# Substitutions in a nanobody against a bacterial cupin

Target, a bacterial cupin: MKGGPSIKHLDDVPAEEMLRYEFADGRTASIWEKWIELSPRYFAFWNKWDPGAISSQHGHTGDHSNFILAGEIRCGDVVARAGTHIMLEWGDVFGPWEAGPEGCELYGFIAGEGQPFSGDTTAYEALLKARGARSVPLPMPKRLPPWILAKLGLPFTSSTTNWTAST

Starting nanobody, numbered sequentially along its chain: QVQLVESGGGLVQAGGSLRLSCAASGSTYPINLMGWYRQAPGKQRELVAAIFTSGRTRYGDFVKGRFTISRGNAKNTVYLQMNSLSVEDTAVYYCAADVAYGFTRVERYWGQGTQVTVSS

Structure prediction before any mutation:
């Protein structure tokens, strides 16, 4: 039982660069994430998508809501501008998503385990090719709490500070 | 730099069996799902089988209990046991891995594929 609410302002939550895309013309675009609440039962976050940042068609192993705070993200004919709420239930997939010319800022919440998984990748691969884009792997942030490492199946070894996969 | 190496493909008579294997390497991020897809000439790539880190599995409808995906003892290794093969199973089989970037994003990586040919 907790002794009261957790109250945080976004200015006090550090941003992490989670994905970076490099384009053939030399431009880059990233997806930035602030972890507002990290709990074994839920995950609340803020995202900033640089203009033209892309995300694959994917879902989560938990119900997932998003609220667009600024700018827009697009998926085919769907344009989710500021004020739009997007709900994906456990197992739903949607995407690929592309941030508009001013980028996108959103609040998101994932219930439960919340592990991401890919939907169909054909449209995403075609979009990346059309934009001359490729993803750039980044190191996992070092600020993750120990229970998150356990949830992701990663031990507390020196190698886990760099988030390595073994063969 | 994520690399997926498939093995175990080849020629087999109808009614026979094959076991495919795949090992993933070079990822600095967790791999939360691995699986197999196939593509026959002139057809779309389709899910054969996938396994989550939790052990939960999914299969394409055409599998009908004939194939089983499992994780190997080595980290990031999966097997596909294919039984009761028919000519309709002839395709290139691709290993796939979903690499999780944080908690909200995922990227899928593909192997180069291994040919499975079922003769009548």

All structures and binding effects here come from a model, and experiments might show something different.

## 1. F52L, Y101Q and F103W

Q: The binder's F52, in CDR2, rests on target F117. In CDR3, Y101 lies against target L19, and F103 sits among target W35, L38, F43 and I148. What do F52L, Y101Q and F103W do together?

A: They are predicted to impair binding, so the starting design remains the baseline. The binder shifts, and its L52 and Q101 only graze the target, although W103 still finds hydrophobic partners. Losing the aromatic packing at 52 and 101 is a plausible cause.

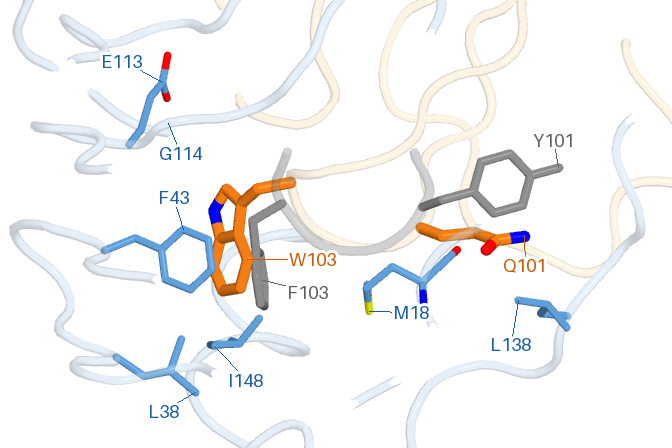
F103W and Y101Q near target M18, L38, F43 and I148, with old side chains gray, new ones orange and target residues blue. Dashes in these pictures mark polar contacts in a single prediction; only those that persist from model to model count as bonds in the text.

## 2. R105Q

Q: R105 in CDR3 touches target L19 and W49 and hydrogen-bonds to N47. How does R105Q fare?

A: Predicted binding is stronger, and this mutant becomes the baseline. Glutamine keeps target L19, adds I31 and hydrogen-bonds to S55. This partly hydrophobic site probably suits a shorter, neutral side chain better than a charged one.

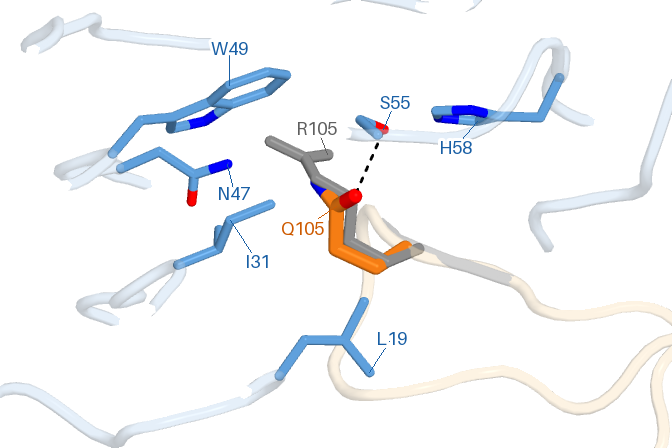
R105Q among target L19, I31, N47, W49 and S55.

## 3. P30M and N32F

Q: In CDR1, P30 leans on target L152, while N32 hydrogen-bonds to target Q115 and the P116 backbone. What follows from P30M and N32F?

A: By the model, the mutant is far less likely to bind. M30 reaches target M140 and L154, and F32 meets target P116, F117, L152 and G153. However, the binder moves, its Y29 loses target L138 and a hydrogen bond to P139, and its R56 leaves target W90. The added bulk may push it out of register.

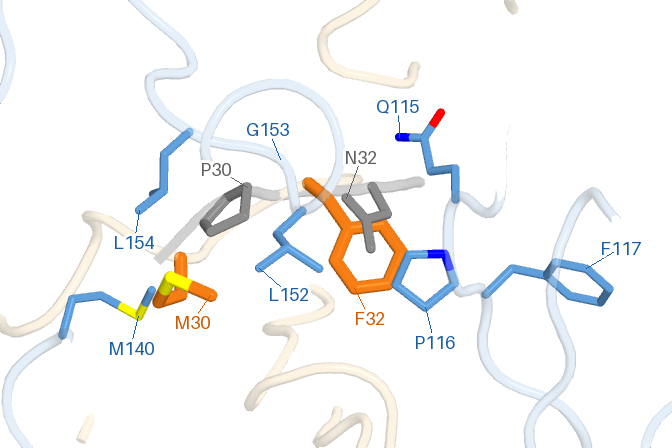
N32F and P30M with target Q115, P116, F117, M140 and L152.

## 4. M34V, F52I and T53Y

Q: The binder's M34 (CDR1) and T53 (CDR2) touch target F156, with T53 also hydrogen-bonding to target Q115. Its F52 covers target T61 and F117. What happens with M34V, F52I and T53Y?

A: Predicted binding is about the same, and the baseline stays. In a shifted pose, V34 and I52 make little or no contact, while Y53 spreads over target T61, W90, F156 and W163. The new ring may make up for the one removed next door.

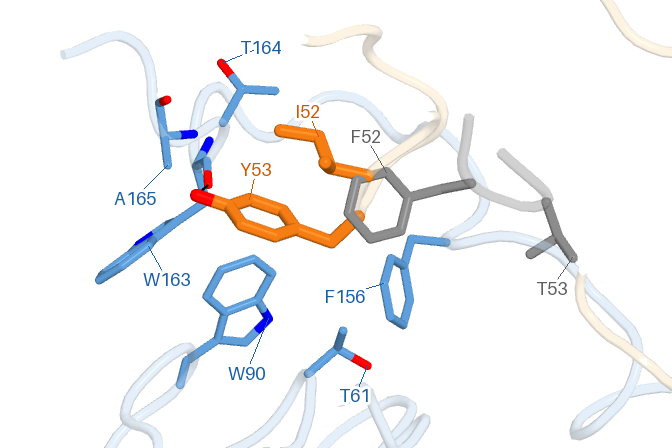
T53Y and F52I near target T61, W90, F156 and W163, with the old binder overlaid on the new pose.

## 5. L33G, S54T and V106S

Q: L33 in CDR1 brushes target F117 and F156, and S54 in CDR2 brushes target E113. V106 in CDR3 nestles against target H58, P116 and F117. What comes of L33G, S54T and V106S?

A: Predicted binding is much weaker. T54 touches target T164, G33 has no lasting contact, and S106 gains hydrogen bonds to target S118 but loses H58. Serine may be a poor match for valine's ring-lined site, and glycine may loosen CDR1, but their effects cannot be separated.

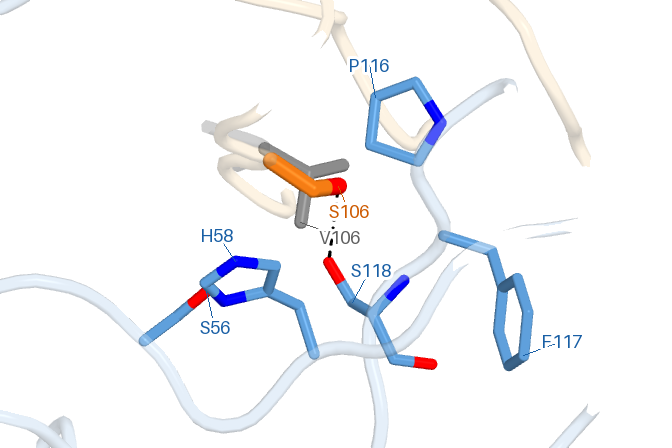
V106S beside target S56, H58, P116, F117 and S118.

## 6. D98T and Q105M

Q: In CDR3, D98 hydrogen-bonds to the backbone and side chain of target S118. Q105 bonds to target S55 and touches L19 and I31. What is the effect of D98T with Q105M?

A: The pair is predicted to impair binding severely. The model cannot place the binder reliably, so there are no new contacts to read. Both substitutions alter hydrogen-bonding groups, and either could be responsible.

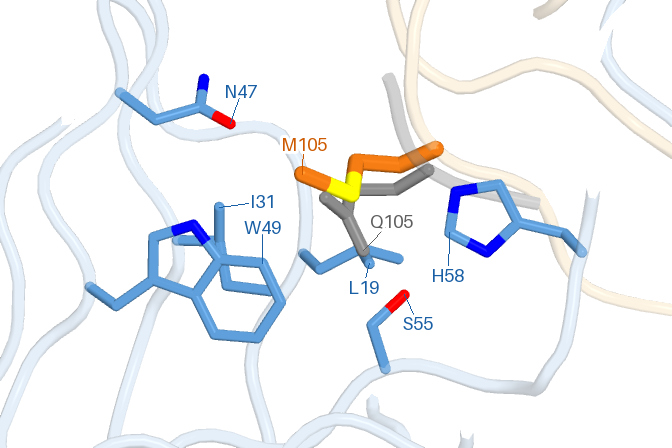
Q105M with target L19, I31 and S55.

## 7. Y101P and G102L

Q: The binder's Y101 lies on target L19 and P137, while its CDR3 neighbor G102 scarcely reaches target M18 and E33. How do Y101P and G102L change things?

A: The model makes this mutant less likely to bind. L102 fills space among target M18, W35, L144 and I148, but P101 only skims the surface. Losing the tyrosine's contacts, or constraining the loop with proline, may outweigh what leucine adds.

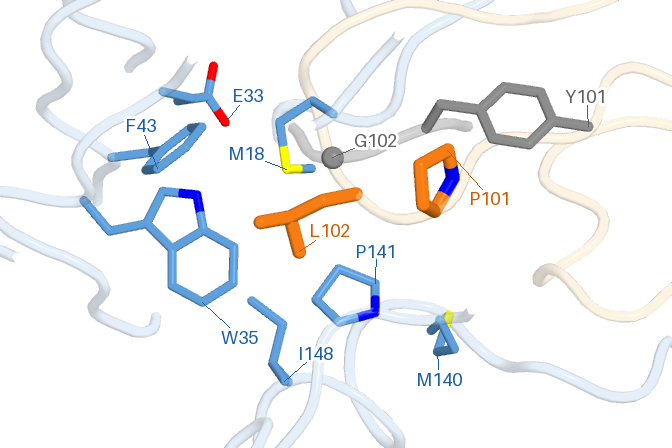
G102L and Y101P near target M18, W35, M140 and I148.

## 8. T28P, D98W and E107V

Q: T28 in CDR1 grazes target M140. In CDR3, D98 hydrogen-bonds to target S118, and E107 to target Y124 and S135. What do T28P, D98W and E107V bring?

A: Predicted binding is far weaker, and no dependable pose emerges. Tryptophan cannot accept hydrogen bonds as aspartate does. Position 98 is a suspect because mutant 6 also changes it, though neither mutant isolates it.

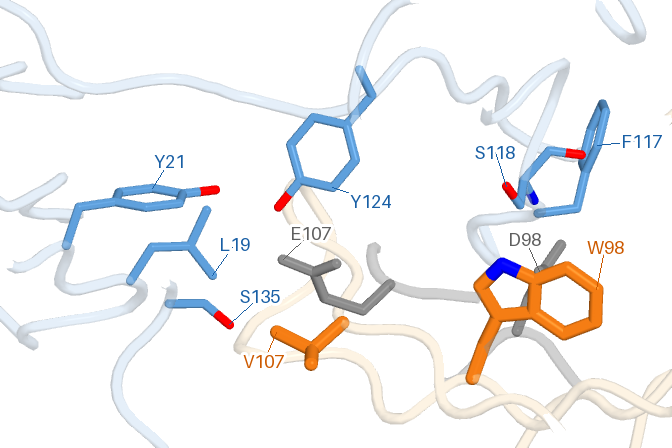
D98W and E107V with target S118, Y124 and S135.

## 9. S54T and G102L

Q: The binder's S54 makes only glancing contact with target E113, as its G102 does with target M18 and E33. What happens when S54T and G102L are paired?

A: They are predicted to improve binding, and both join the baseline. The pose shifts, T54 hydrogen-bonds to target E113, and binder R56 forms a salt bridge with that same glutamate. L102 settles against target M18, W35 and L144, plausibly covering hydrophobic surface that glycine leaves bare. Either substitution may supply the gain, and the losses in mutants 5 and 7 probably stem from their other substitutions.

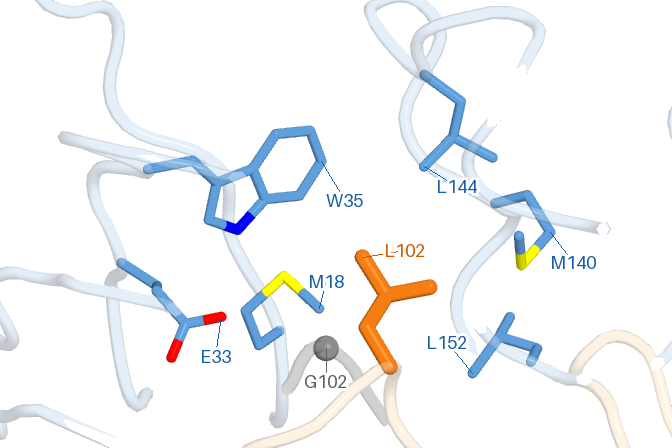
G102L among target M18, E33, W35 and L144.

## 10. R56G and Y101F

Q: R56 in CDR2 now pairs with target E113 and lies against W90, while Y101 in CDR3 touches target L19. What about R56G with Y101F?

A: Binding is predicted to weaken. F101 keeps target L19, but G56 has no steady partner, and the binder shifts so that its F52 loses target T61, Q115 and F117. Removing the arginine seems the likelier cause.

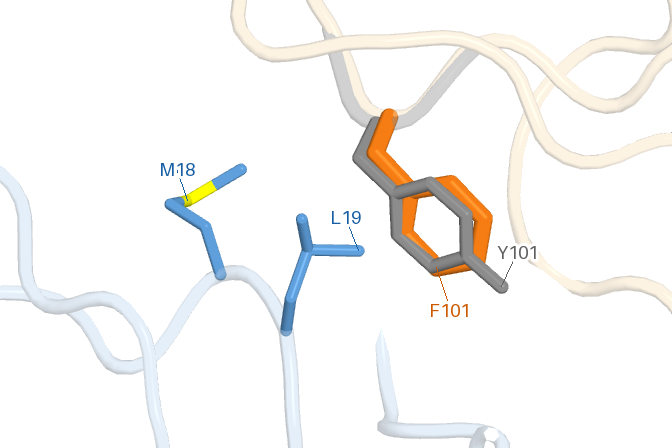
Y101F beside target M18 and L19.

## 11. N32T, L102D and E107F

Q: The binder's N32 hydrogen-bonds to target Q115 and P116, and its E107 to target Y124 and S135. Its L102 contacts target M18, W35 and L144. How do N32T, L102D and E107F fare?

A: This mutant is less likely to bind, by the model. In an altered pose, T32 keeps the bond to target P116, F107 finds no stable contact, and D102 retains only target W35. Placing a charge in that hydrophobic patch is probably costly, although it is not tested alone.

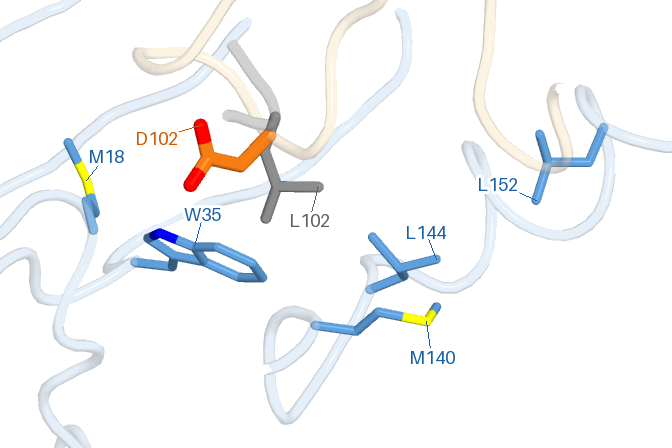
L102D near target M18, W35 and L144.

## 12. E107L

Q: E107 in CDR3 hydrogen-bonds to target Y124 and S135. What does E107L do on its own?

A: Predicted binding is essentially unchanged, so the baseline keeps glutamate. Leucine rests against target L19, Y124 and S135, and this packing apparently offsets the lost hydrogen bonds.

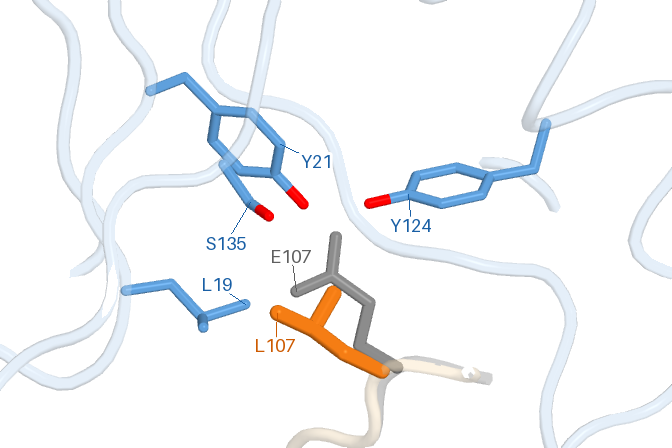
E107L with target L19, Y21, Y124 and S135.

## 13. T54D

Q: T54 in CDR2 touches target E113 and hydrogen-bonds to it. What follows from T54D?

A: The substitution is predicted to impair binding. D54 leaves target E113 for P155, and binder F52 loses target T61 and Q115. Aspartate has no hydroxyl to donate a hydrogen bond, and its negative charge likely repels the glutamate.

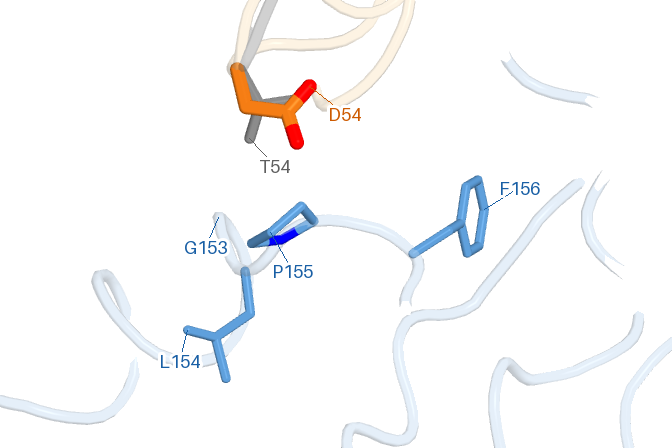
T54D near target G153, L154, P155 and F156, with the old binder overlaid on the new pose.

## 14. L33W

Q: L33 in CDR1 lightly touches target F117. How does the model treat L33W?

A: It predicts weaker binding. W33 merely brushes target F156, while the binder moves and its Y29 and P30 lose target P139 and M140, respectively. The tryptophan's own contacts explain little, though its bulk may disturb the loop.

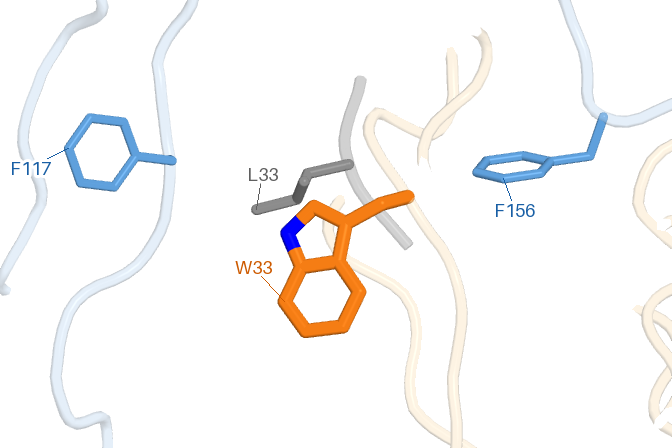
L33W with target F117 and F156.

## 15. Y29F, N32T and R58F

Q: In CDR1, Y29 lies along target P139, M140 and P141, bonding to the P139 backbone, and N32 hydrogen-bonds to target Q115 and P116. R58 in CDR2 grazes target F117. What do Y29F, N32T and R58F do?

A: By the model, the mutant is more likely to bind, and it becomes the baseline. F29 gives up the hydrogen bond but keeps the packing and adds target M18. F58 meets target W90, and T32 makes only faint contact. The added aromatic packing may outweigh the lost hydrogen bonds, but no single substitution can be credited.

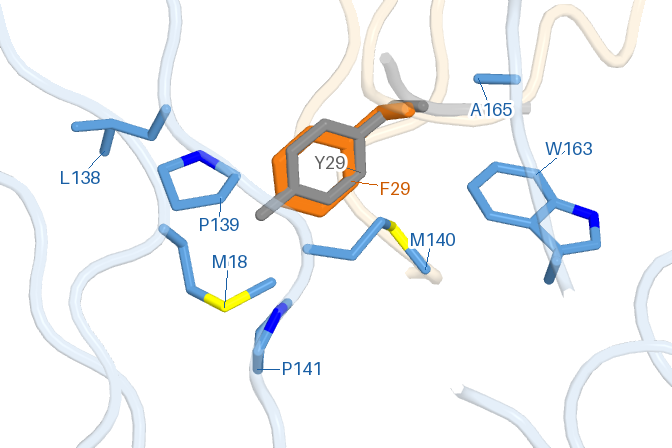
Y29F beside target M18, P139, M140 and P141.

## 16. T54V, A100G and F103K

Q: T54 in CDR2 hydrogen-bonds to target E113. In CDR3, A100 touches target P116, and F103 sits among target F43, I148, K151 and L152. What comes of T54V, A100G and F103K?

A: Predicted binding drops sharply. The pose changes, V54 cannot make threonine's hydrogen bond, and G100 hardly reaches target P116. K103 keeps only its backbone bond to target H60. A charge in the phenylalanine's largely hydrophobic pocket is a likely contributor, though all three positions lose contact.

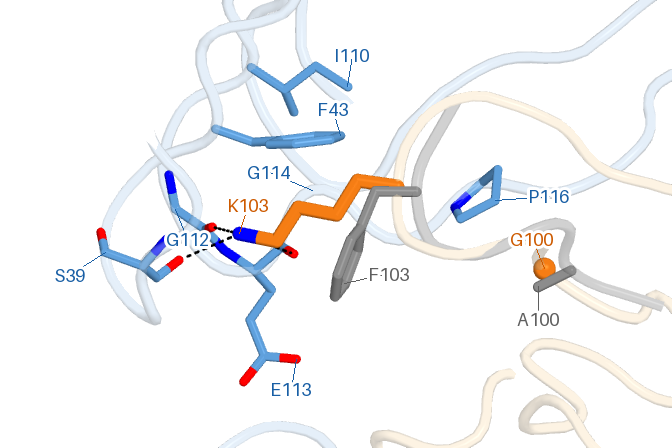
F103K and A100G near target F43, I110, E113 and P116.

## 17. S27K

Q: S27 in CDR1 just reaches target A165 and S166. What is the effect of S27K?

A: The mutant is computed to be less likely to bind. K27 finds no steady partner, binder P30 loses target W163, and framework K75 loses its hydrogen bond to target G153. The effect may be indirect, since the contacts at 27 do not explain it.

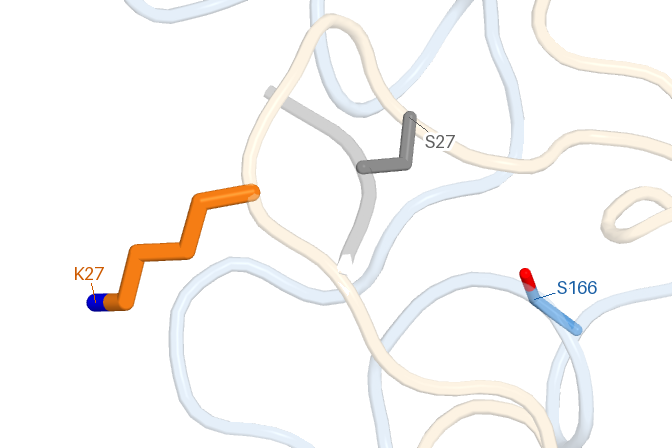
S27K near target S166.

## 18. S27I, T53S and D98G

Q: The binder's S27 skims target A165 and S166. Its T53 bonds to the target's L152 backbone and touches G153 and L154, and its D98 hydrogen-bonds to target S118. What happens with S27I, T53S and D98G?

A: They are predicted to impair binding greatly, leaving no trustworthy pose. Every mutant that replaces D98 ends this way, which suggests that its hold on target S118 anchors the binder, although other substitutions accompany it each time.

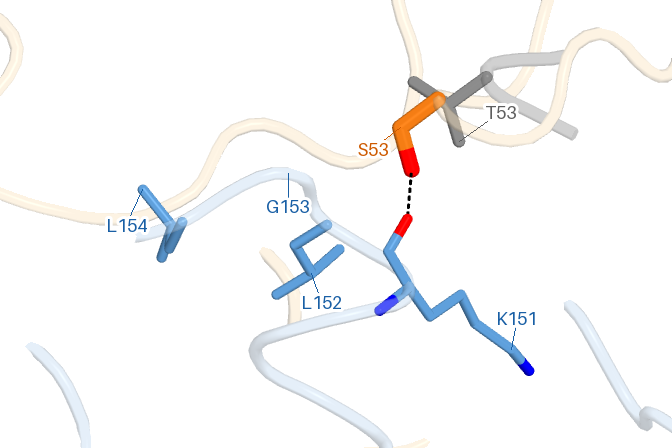
T53S with target K151, L152, G153 and L154.

## What this target wants from a binder

The best design is mutant 15, which carries Y29F, N32T, S54T, R58F, G102L and R105Q. Its interface is modelled with confidence, and its predicted binding is far stronger than that of the starting nanobody.

Its sequence: QVQLVESGGGLVQAGGSLRLSCAASGSTFPITLMGWYRQAPGKQRELVAAIFTTGRTFYGDFVKGRFTISRGNAKNTVYLQMNSLSVEDTAVYYCAADVAYLFTQVERYWGQGTQVTVSS

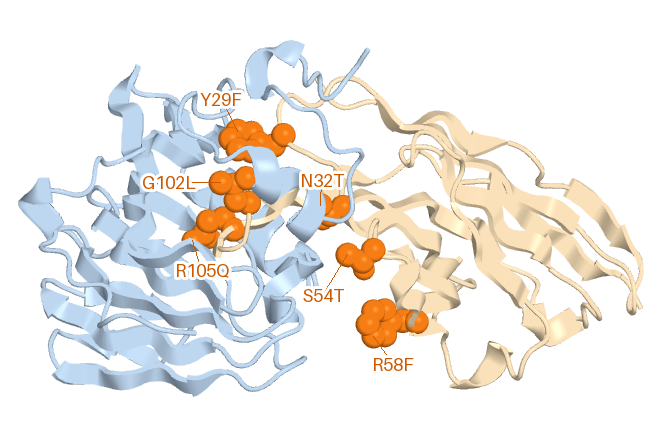
The final complex, with the target pale blue, the binder pale orange and the side chains that differ from the start as orange spheres.

CDR3 carries much of the interface. There the predictions favor aspartate at 98 facing target S118, an aromatic ring at 101 on target L19, leucine at 102 against target M18, W35 and L144, and phenylalanine at 103 beside target F43 and I148. They also favor valine at 106 and glutamine over arginine at 105, the only gain traced to a single substitution. Position 107 accepts glutamate or leucine.

In CDR2, the predictions favor threonine at 54 and arginine at 56 to complement target E113, with phenylalanines at 52 and 58 for target F117 and W90. In CDR1, they favor a ring at 29 along target P139 to P141 and compact residues at 27, 30 and 32. Many of these preferences are inferred from combined substitutions.

The predictions argue against replacing the binder's D98, putting charges at 102 or 103, facing target E113 with an acid at 54, or adding bulk at 27, 30, 32 or 33.